Interviewer: The target is a bacterial periplasmic heavy metal sensor, possibly just one domain: MKRLTLISLILALFVSFSSYAQQPGERRQRPVERKEWFKELRQYKHDFLTKELKLTKEQQESFFPLYDEMESSVYQLQKQTRDIEHRVRNTKGEISDLEYEKASEAMFEIKGKEADIEMKYYPKFKKALTPKQMFMLKIAERKFTNELMMQHSRMRAGKHK

The starting design is a 63-residue minibinder: DDDLIDELWEEMIDLFKQIIRIASNGDDGDEEEADREIDELMKELDEAWDKYLELVDEEEYNE

This is the structural model for those sequences.
Amino acid sequence: MKRLTLISLILALFVSFSSYAQQPGERRQRPVERKEWFKELRQYKHDFLTKELKLTKEQQESFFPLYDEMESSVYQLQKQTRDIEHRVRNTKGEISDLEYEKASEAMFEIKGKEADIEMKYYPKFKKALTPKQMFMLKIAERKFTNELMMQHSRMRAGKHK
Amino acid sequence: DDDLIDELWEEMIDLFKQIIRIASNGDDGDEEEADREIDELMKELDEAWDKYLELVDEEEYNE
């Protein structure tokens, strides 16, 4: 696998989503490429995890449906909290004390709820993966995020010149 | 201050993870909302990134 393929996918994402596209008077001209990129990013992450964990084909078939289910659950939780924050932050009228309380509670508890979801899936992953692969999963996820952040950093450096 | 720099880096990591999740999961029929969420989080990420760079440059300059 060529590192250029990884870099090309990352650059396409960051060009589409970067603050460069927020220049005054500039319309966003990226909807088709962004949609295609969304479809590919999930598969790219699966391929990355497969390589890092050295997953067999049988393990891929049993693990990734569970992994995607967990990721969807975390996504829904994060979306709910973002929606609450957005409503409170962007309301022009009065916000009741009760609404502030609900929003702050959601913001305080979200990291704990994310962990609860991950622990719900831990025994299910344990049935599909070896103990070494289970250990490597969290490391591989961190590595994936860090590599994407480093590519974002390179794209930002080019924009600031 | 190294503690502040580390906190900003963790904030940027968390923002980026949320962006990736939206991109991986937001295709279920509400793409316009997903686009708005990503743009908003990218703005927050870029603001945190700028602050991170200022702090890193200050430490390097004060050798």
């Amino acid at each position: 696998m060529k590192r250029l393929t990884l870099i090309s996918l990352i650059l396409a994402l960051f060009v589409s989503f970067s603050s460069y596209a927020q220049q005054p008077g500039e319309r966003r001209q990226r909807p088709v490429e962004r949609k295609e990129w969304f479809k590919e990013l999930r598969q790219y992450k699966h391929d990355f995890l497969t390589k890092e964990l050295k997953l067999t084909k049988e393990q891929q078939e049993s693990f990734f449906p569970l992994y995607d289910e967990m990721e969807s659950s975390v996504y829904q939780l994060q979306k709910q909290t973002r929606d609450i924050e957005h409503r409170v932050r962007n309301t022009k009228g009065e916000i009741s004390d009760l609404e502030y309380e609900k929003a702050s509670e959601a913001m305080f508890e979200i990291k704990g709820k994310e962990a609860d979801i991950e622990m719900k899936y831990y025994p299910k992953f344990k049935k599909a993966l070896t103990p070494k692969q289970m250990f490597m999963l969290k490391i591989a996820e961190r590595k994936f995020t860090n590599e994407l952040m480093m590519q974002h950093s390179r794209m930002r450096a080019g924009k600031h010149k | 201050d190294d503690d502040l720099i580390d906190e900003l880096w963790e904030e940027m990591i968390d923002l980026f993870k949320q962006i990736i999740r939206i991109a991986s999961n937001g295709d279920d029929g509400d793409e316009e909302e997903a686009d708005r969420e990503i743009d908003e989080l990218m703005k927050e990420l870029d603001e945190a990134w700028d602050k991170y760079l200022e702090l890193v440059d200050e430490e390097e300059y004060n050798e």

How does it sit?

Designer: Every structure and outcome here is computed, and none is measured. The binder's first helix lies against target Phe144, Thr145, Leu148 and Met149, continuing to Tyr75 and Phe38. Its second helix meets target Phe17, Phe38 and Met149, and forms salt bridges with Arg34, Lys79, Arg82 and Arg156. Each round is compared with the parent sequence, the best design so far.

Interviewer: Binder Ser24, in the first helix, grazes target Leu41 and Arg42. Suppose p.Ser24Ile were present. Would predicted binding be poorer?

Designer: No, better. Isoleucine rests against both residues, and its backbone hydrogen-bonds to Arg42. It probably fills greasy space that serine leaves open. This becomes the parent sequence.

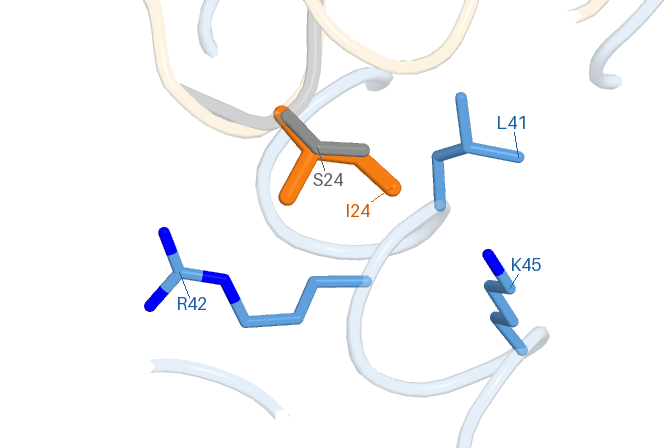
The p.Ser24Ile site with target Leu41, Arg42 and Lys45, showing the old side chain gray, the new one orange and target residues blue. These views use one predicted model apiece and draw its polar contacts as dashes; a bond that most other predictions lack is treated as absent in the text.

Interviewer: Binder Met42, in the second helix, touches target Phe14. Briefly: p.Met42Ile and binding?

Designer: Essentially no predicted effect. Isoleucine adds target Phe17, but either hydrophobic side chain seems adequate. Methionine stays.

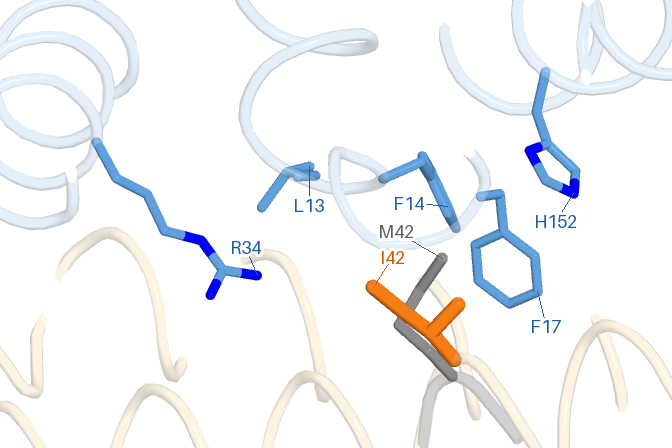
The p.Met42Ile site with target Leu13, Phe14 and Phe17.

Interviewer: Binder Glu10, in the first helix, pairs with target Arg142. What happens to binding in the p.Glu10Lys variant?

Designer: It is predicted to stay put. Lysine finds no lasting partner, suggesting the salt bridge contributes little. Glutamate stays.

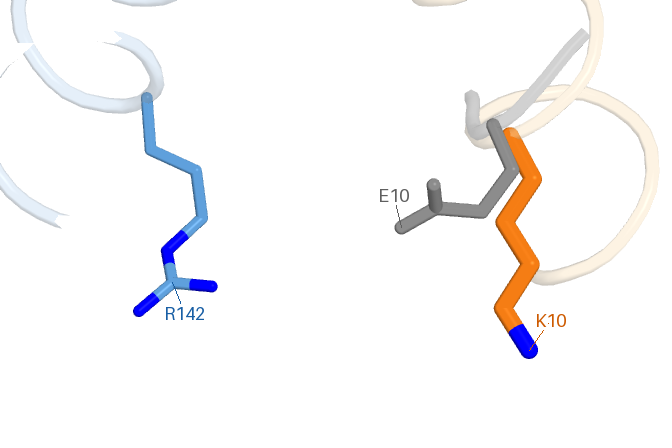
The p.Glu10Lys site with target Arg142.

Interviewer: Binder Leu41, in the second helix, brushes target Arg82. Would p.Leu41Trp make a poorer binder?

Designer: Yes, in the prediction, so it is dropped. Tryptophan lies against Arg82, but binder Asp14, Lys17 and Ile22 lose target Lys111, Thr145 and Arg82, respectively. Its bulk may displace the first helix.

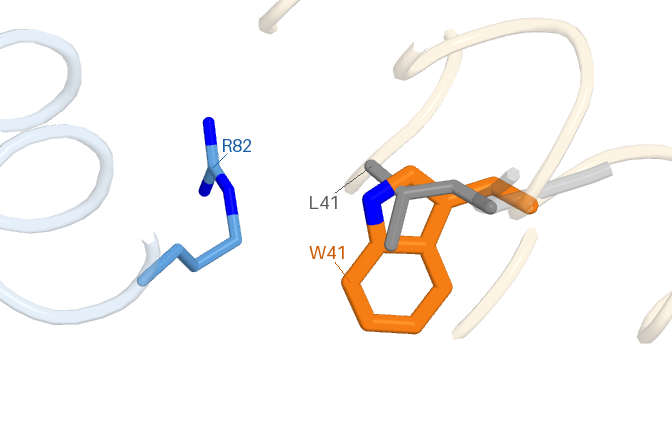
The p.Leu41Trp site with target Arg82.

Interviewer: Binder Gln18, in the first helix, hydrogen-bonds to target Arg82. Briefly: p.Gln18Phe and binding?

Designer: It impairs predicted binding. The ring meets target Gln78 and Arg82 but cannot supply that hydrogen bond, and binder Asp14 and Ile22 again lose those partners. Glutamine stays, probably the better fit for this polar spot.

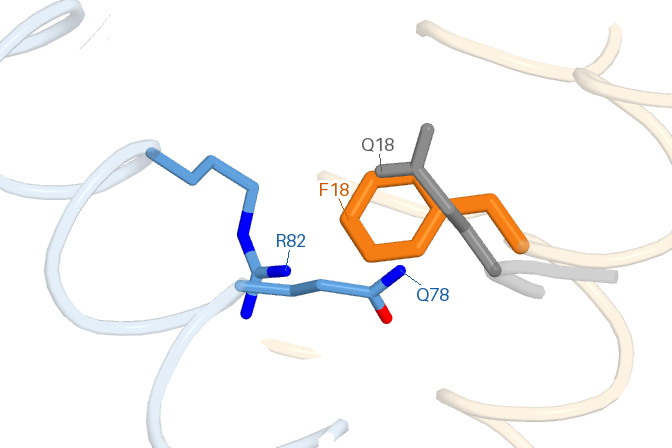
The p.Gln18Phe site with target Gln78 and Arg82.

Interviewer: Binder Arg21, in the same helix, pairs with target Glu71 and touches Val74 and Tyr75. What happens with p.Arg21Gly?

Designer: Predicted binding holds about level. Glycine only skims Tyr75, and the contacts don't explain why losing so much costs so little. Arginine stays.

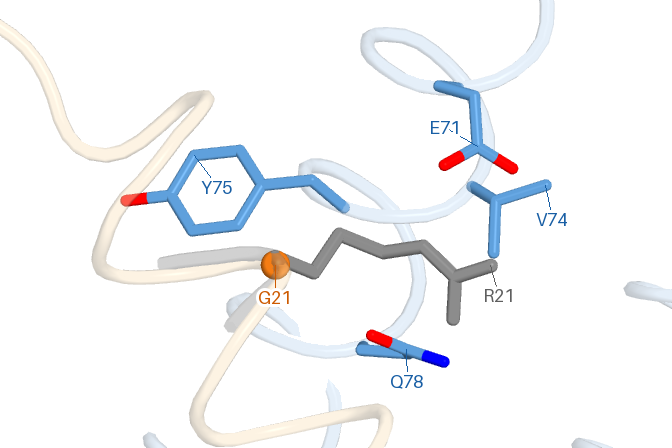
The p.Arg21Gly site with target Glu71, Val74 and Tyr75.

Interviewer: Binder Ile24 contacts target Leu41 and Arg42. Suppose p.Ile24Glu were present. Would binding suffer?

Designer: Yes, it is modelled as weaker. Glutamate keeps Arg42 but loses Leu41 and sits near target Glu71. Lost hydrophobic contact and charge repulsion probably both matter. Isoleucine stays.

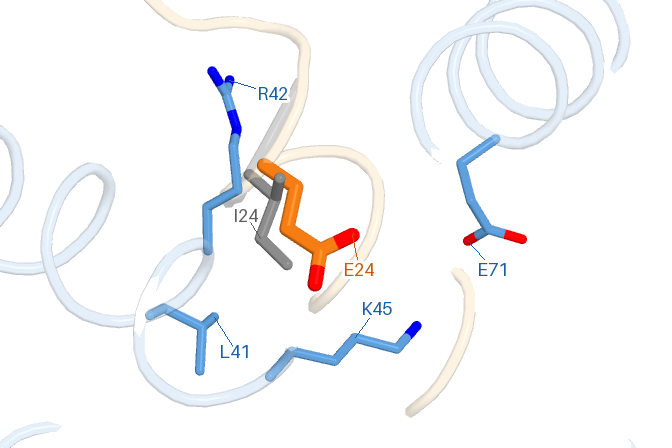
The p.Ile24Glu site with target Leu41, Arg42 and Glu71.

Interviewer: Binder Asn25 touches target Tyr75, while in the second helix Glu33 pairs with target Lys79 near Asp83, and Leu45 grazes target His152. Briefly: p.Asn25Ile + p.Glu33Tyr + p.Leu45Ile?

Designer: No real predicted change, so none is kept. Ile25 spans target Glu71, Ser72 and Tyr75, Tyr33 trades the salt bridge for contact with Tyr75 and Lys79, and Ile45 still just grazes His152. Gains and losses may cancel.

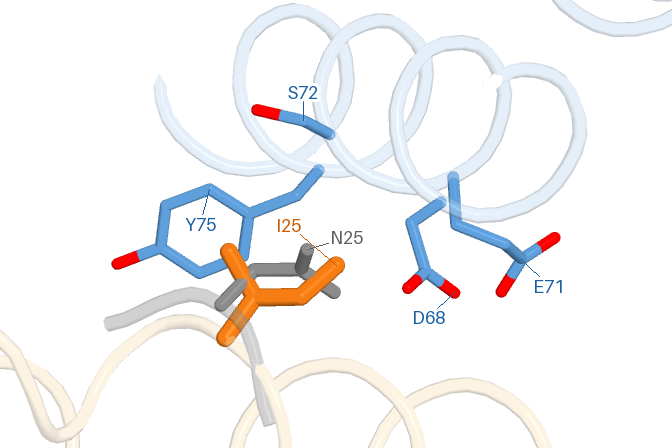
The p.Asn25Ile site with target Glu71, Ser72 and Tyr75.

Interviewer: Binder Phe16, in the first helix, touches target Phe14, Thr145, Leu148, Met149 and His152. In the second, Trp49 covers target Met149, His152, Ser153 and Arg156, while Asp57 has no regular partner. What happens with p.Phe16Arg + p.Trp49Glu + p.Asp57Lys?

Designer: Predicted binding goes down, and all are discarded. Arg16 retains only Met149, Glu49 makes polar links to Ser153 and Arg156, and Lys57 remains unengaged. Binder Trp9 and Met12 also lose Met149. Stripping hydrophobic cover is a plausible cause, though no replacement is isolated.

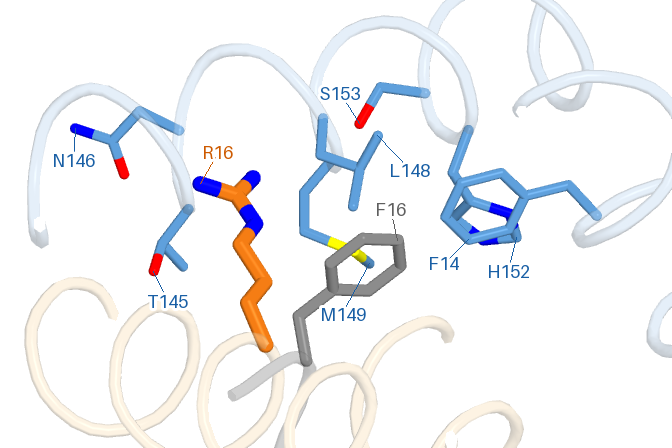
The p.Phe16Arg site with target Phe14, Leu148, Met149 and His152.

Interviewer: Binder Gln18 has its hydrogen bond to target Arg82. Would p.Gln18Tyr make a poorer binder?

Designer: Yes, by prediction. Like phenylalanine, tyrosine leans on target Gln78 and Arg82 without that bond, and binder Asp14 and Ile22 lose their links to Lys111 and Arg82. The hydroxyl apparently cannot make a ring suitable here. Glutamine stays.

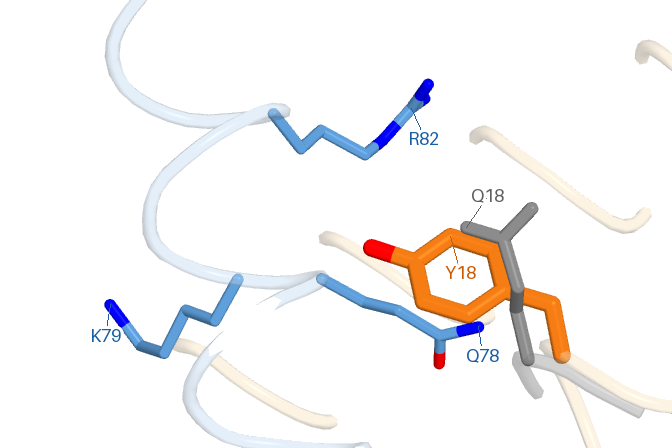
The p.Gln18Tyr site with target Gln78 and Arg82.

Interviewer: Binder Asn25 touches target Tyr75. In the second helix, Glu31 skims target Pro31 and Lys35, and Asp35 touches target Phe17 and pairs with Arg34. Briefly: p.Asn25Val + p.Glu31Asp + p.Asp35Gln?

Designer: They improve predicted binding and enter the parent sequence. Val25 spans target Glu71, Ser72 and Tyr75, Asp31 forms a salt bridge with Lys35, and Gln35 rests against Phe17 and Arg34. Binder Ile24 also gains target Lys45, and binder Glu37 hydrogen-bonds to Tyr75. The fit may be snugger, but the credit belongs to the set.

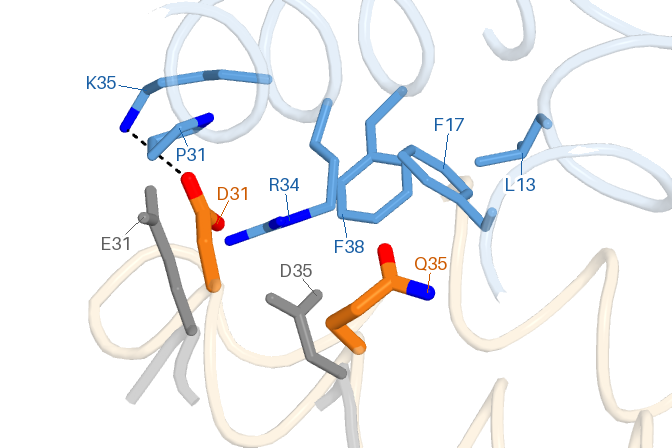
The p.Glu31Asp + p.Asp35Gln sites with target Phe17, Arg34 and Lys35.

Interviewer: Binder Ile13, in the first helix, contacts target Met149. What happens with p.Ile13Gln?

Designer: Binding is expected to stay put. Glutamine keeps Met149 and hydrogen-bonds to target Asn146, perhaps offsetting its less greasy surface. Isoleucine stays.

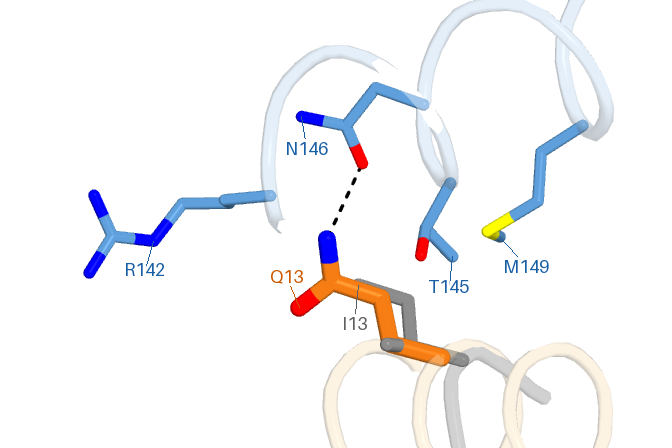
The p.Ile13Gln site with target Asn146 and Met149.

Interviewer: Binder Phe16 now touches target Phe14, Leu148, Met149 and His152. Suppose p.Phe16Met were present. Would binding be poorer?

Designer: No, the prediction is better, and it joins the parent sequence. Methionine contacts Thr145, Leu148 and Met149, while binder Ile13 and Ile20 gain target Thr145, and Ile13 reaches Arg142. A flexible hydrophobic chain may let the helices settle together better than a rigid ring does.

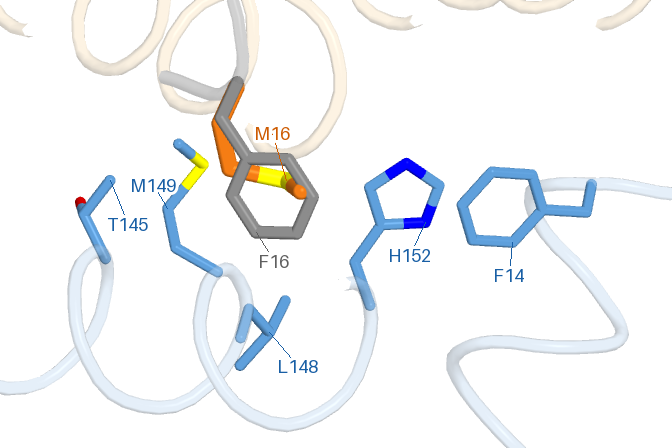
The p.Phe16Met site with target Thr145, Leu148 and Met149.

Interviewer: Along the binder's second helix, Glu40 brushes target His86, Met42 touches Leu13 and Phe14, and Asp46 bonds to His152 and Arg156. Briefly: p.Glu40Lys + p.Met42Glu + p.Asp46Met?

Designer: They impair predicted binding and are dropped. Lys40 rests on His86, Glu42 loses Leu13 but hydrogen-bonds to His152, and Met46 gives up both the hydrogen bond and the salt bridge. Those losses, or a charge beside Phe14, could be responsible.

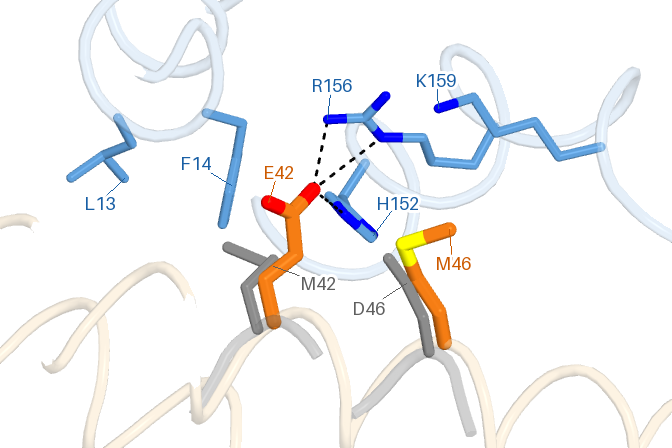
The p.Met42Glu + p.Asp46Met sites with target Leu13, Phe14, His152 and Arg156.

Interviewer: Binder Ile13 touches target Arg142, Thr145 and Met149, Ile24 touches target Leu41, Arg42 and Lys45, and Glu33 pairs with target Lys79. What happens with p.Ile13Ala + p.Ile24Leu + p.Glu33Asp?

Designer: Predicted binding falls sharply, so none is kept. Ala13 scarcely reaches Thr145 and Met149, Leu24 loses Lys45, and the shorter Asp33 misses Lys79. Loosening several sites at once may explain it, but their shares are unknown.

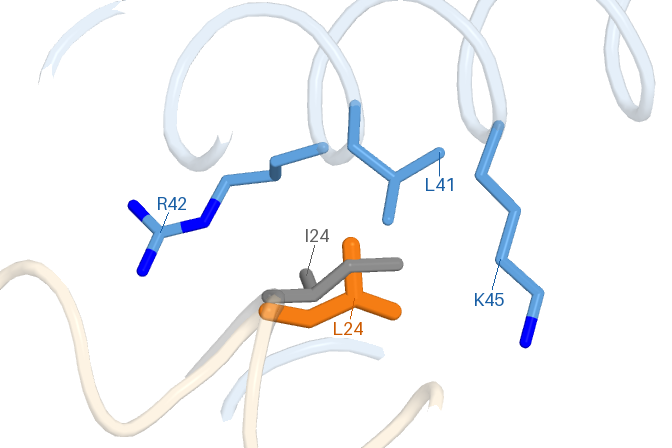
The p.Ile24Leu site with target Leu41, Arg42 and Lys45.

Interviewer: In the first helix, binder Asp14 pairs with target Lys111 and Lys17 touches target Thr145. In the second, Asp39 has no regular partner. Would p.Asp14Asn + p.Lys17Leu + p.Asp39Tyr weaken binding?

Designer: Yes, as modelled, so the parent sequence stands. Asn14 reduces the salt bridge to a hydrogen bond, Leu17 keeps Thr145, and Tyr39 meets target Ala21. Binder Asp31 also loses contacts with target Arg34 and Lys35. The lost charge pair is one suspect among several.

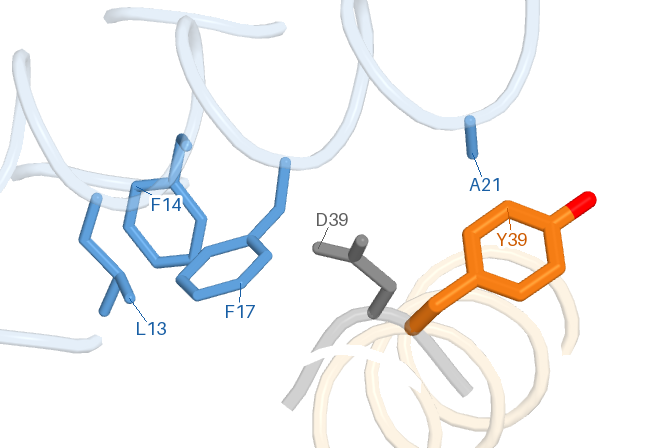
The p.Asp39Tyr site with target Phe14, Phe17 and Ala21.

Interviewer: Binder Ile13 sits against target Arg142, Thr145 and Met149. Briefly: p.Ile13Leu?

Designer: Little or no predicted effect. Leucine exchanges Arg142 for Asn146 and keeps the rest, so similar size may suffice. Isoleucine stays.

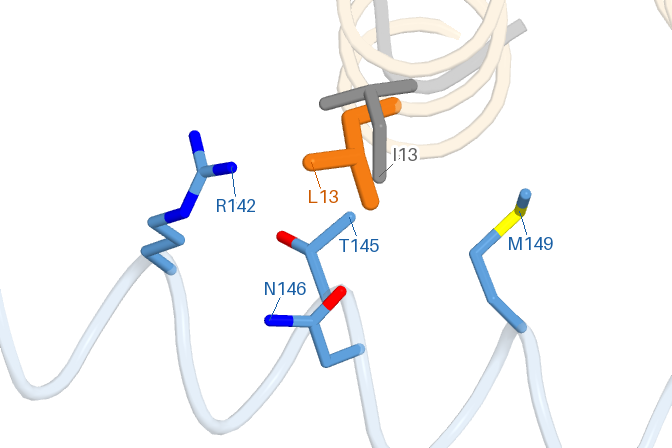
The p.Ile13Leu site with target Arg142, Thr145, Asn146 and Met149.

Interviewer: Binder Asp28, in the loop between helices, has no lasting target contact. What happens with p.Asp28Glu?

Designer: Predicted binding stays about level. Glutamate just reaches target Arg42, probably too lightly to matter. Aspartate stays.

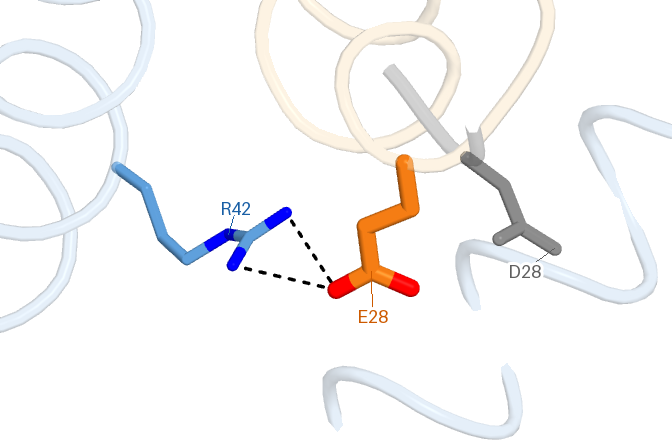
The p.Asp28Glu site with target Arg42.

Interviewer: Binder Asp31 touches target Arg34 and Lys35, with a backbone hydrogen bond to Arg34. Would p.Asp31Gln make a poorer binder?

Designer: No, it is predicted to be about as good. Glutamine meets target Lys35 and Phe38, and binder Asp28 pairs with target Arg42, perhaps compensating for losing Arg34. Aspartate stays.

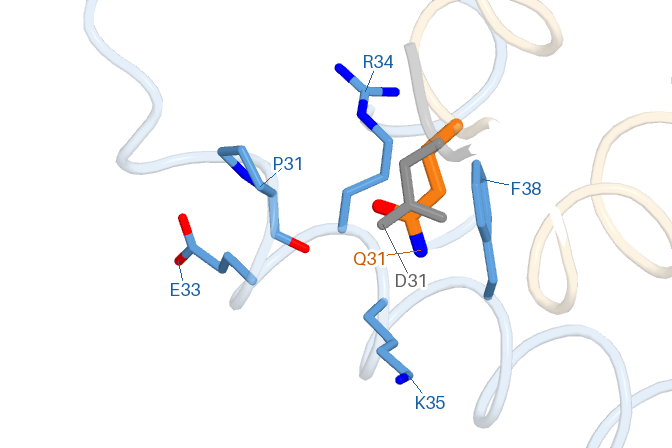
The p.Asp31Gln site with target Arg34, Lys35 and Phe38.

Interviewer: Which design comes out best overall?

Designer: The one carrying p.Phe16Met + p.Ser24Ile + p.Asn25Val + p.Glu31Asp + p.Asp35Gln. It is predicted to bind far better than the start, with a confidently modelled interface. Its sequence is: DDDLIDELWEEMIDLMKQIIRIAIVGDDGDDEEAQREIDELMKELDEAWDKYLELVDEEEYNE

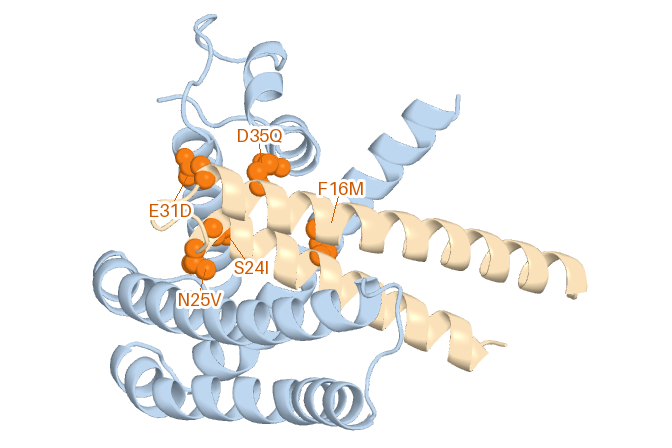
The final complex, with the target pale blue, the binder pale orange and side chains differing from the start as orange spheres.

Interviewer: What does this target want from a binder?

Designer: The predictions favor a hydrophobic face on the first helix. The clearest preferences are flexible methionine at binder position 16, against target Thr145, Leu148 and Met149, and isoleucine at 24, against target Leu41, Arg42 and Lys45. Binder Trp9, Met12, Ile20 and Trp49 surround the Leu148 and Met149 patch, and position 13 accepts isoleucine, leucine or glutamine. Position 42 takes methionine or isoleucine beside target Phe14. Val25, Asp31 and Gln35 are favored as a set, although 31 also tolerates glutamine.

Among polar contacts, the predictions favor binder Gln18 facing target Arg82. Acids at 14, 33 and 46, facing target Lys111, Lys79 and Arg156, look worth keeping, though they change only in combinations. Binder Glu10 and Arg21 each appear dispensable. The predictions argue against aromatic rings at 18, tryptophan at 41 and glutamate at 24 and, less certainly, against charges at 16, 42 and 49 or shortening 13 and 33.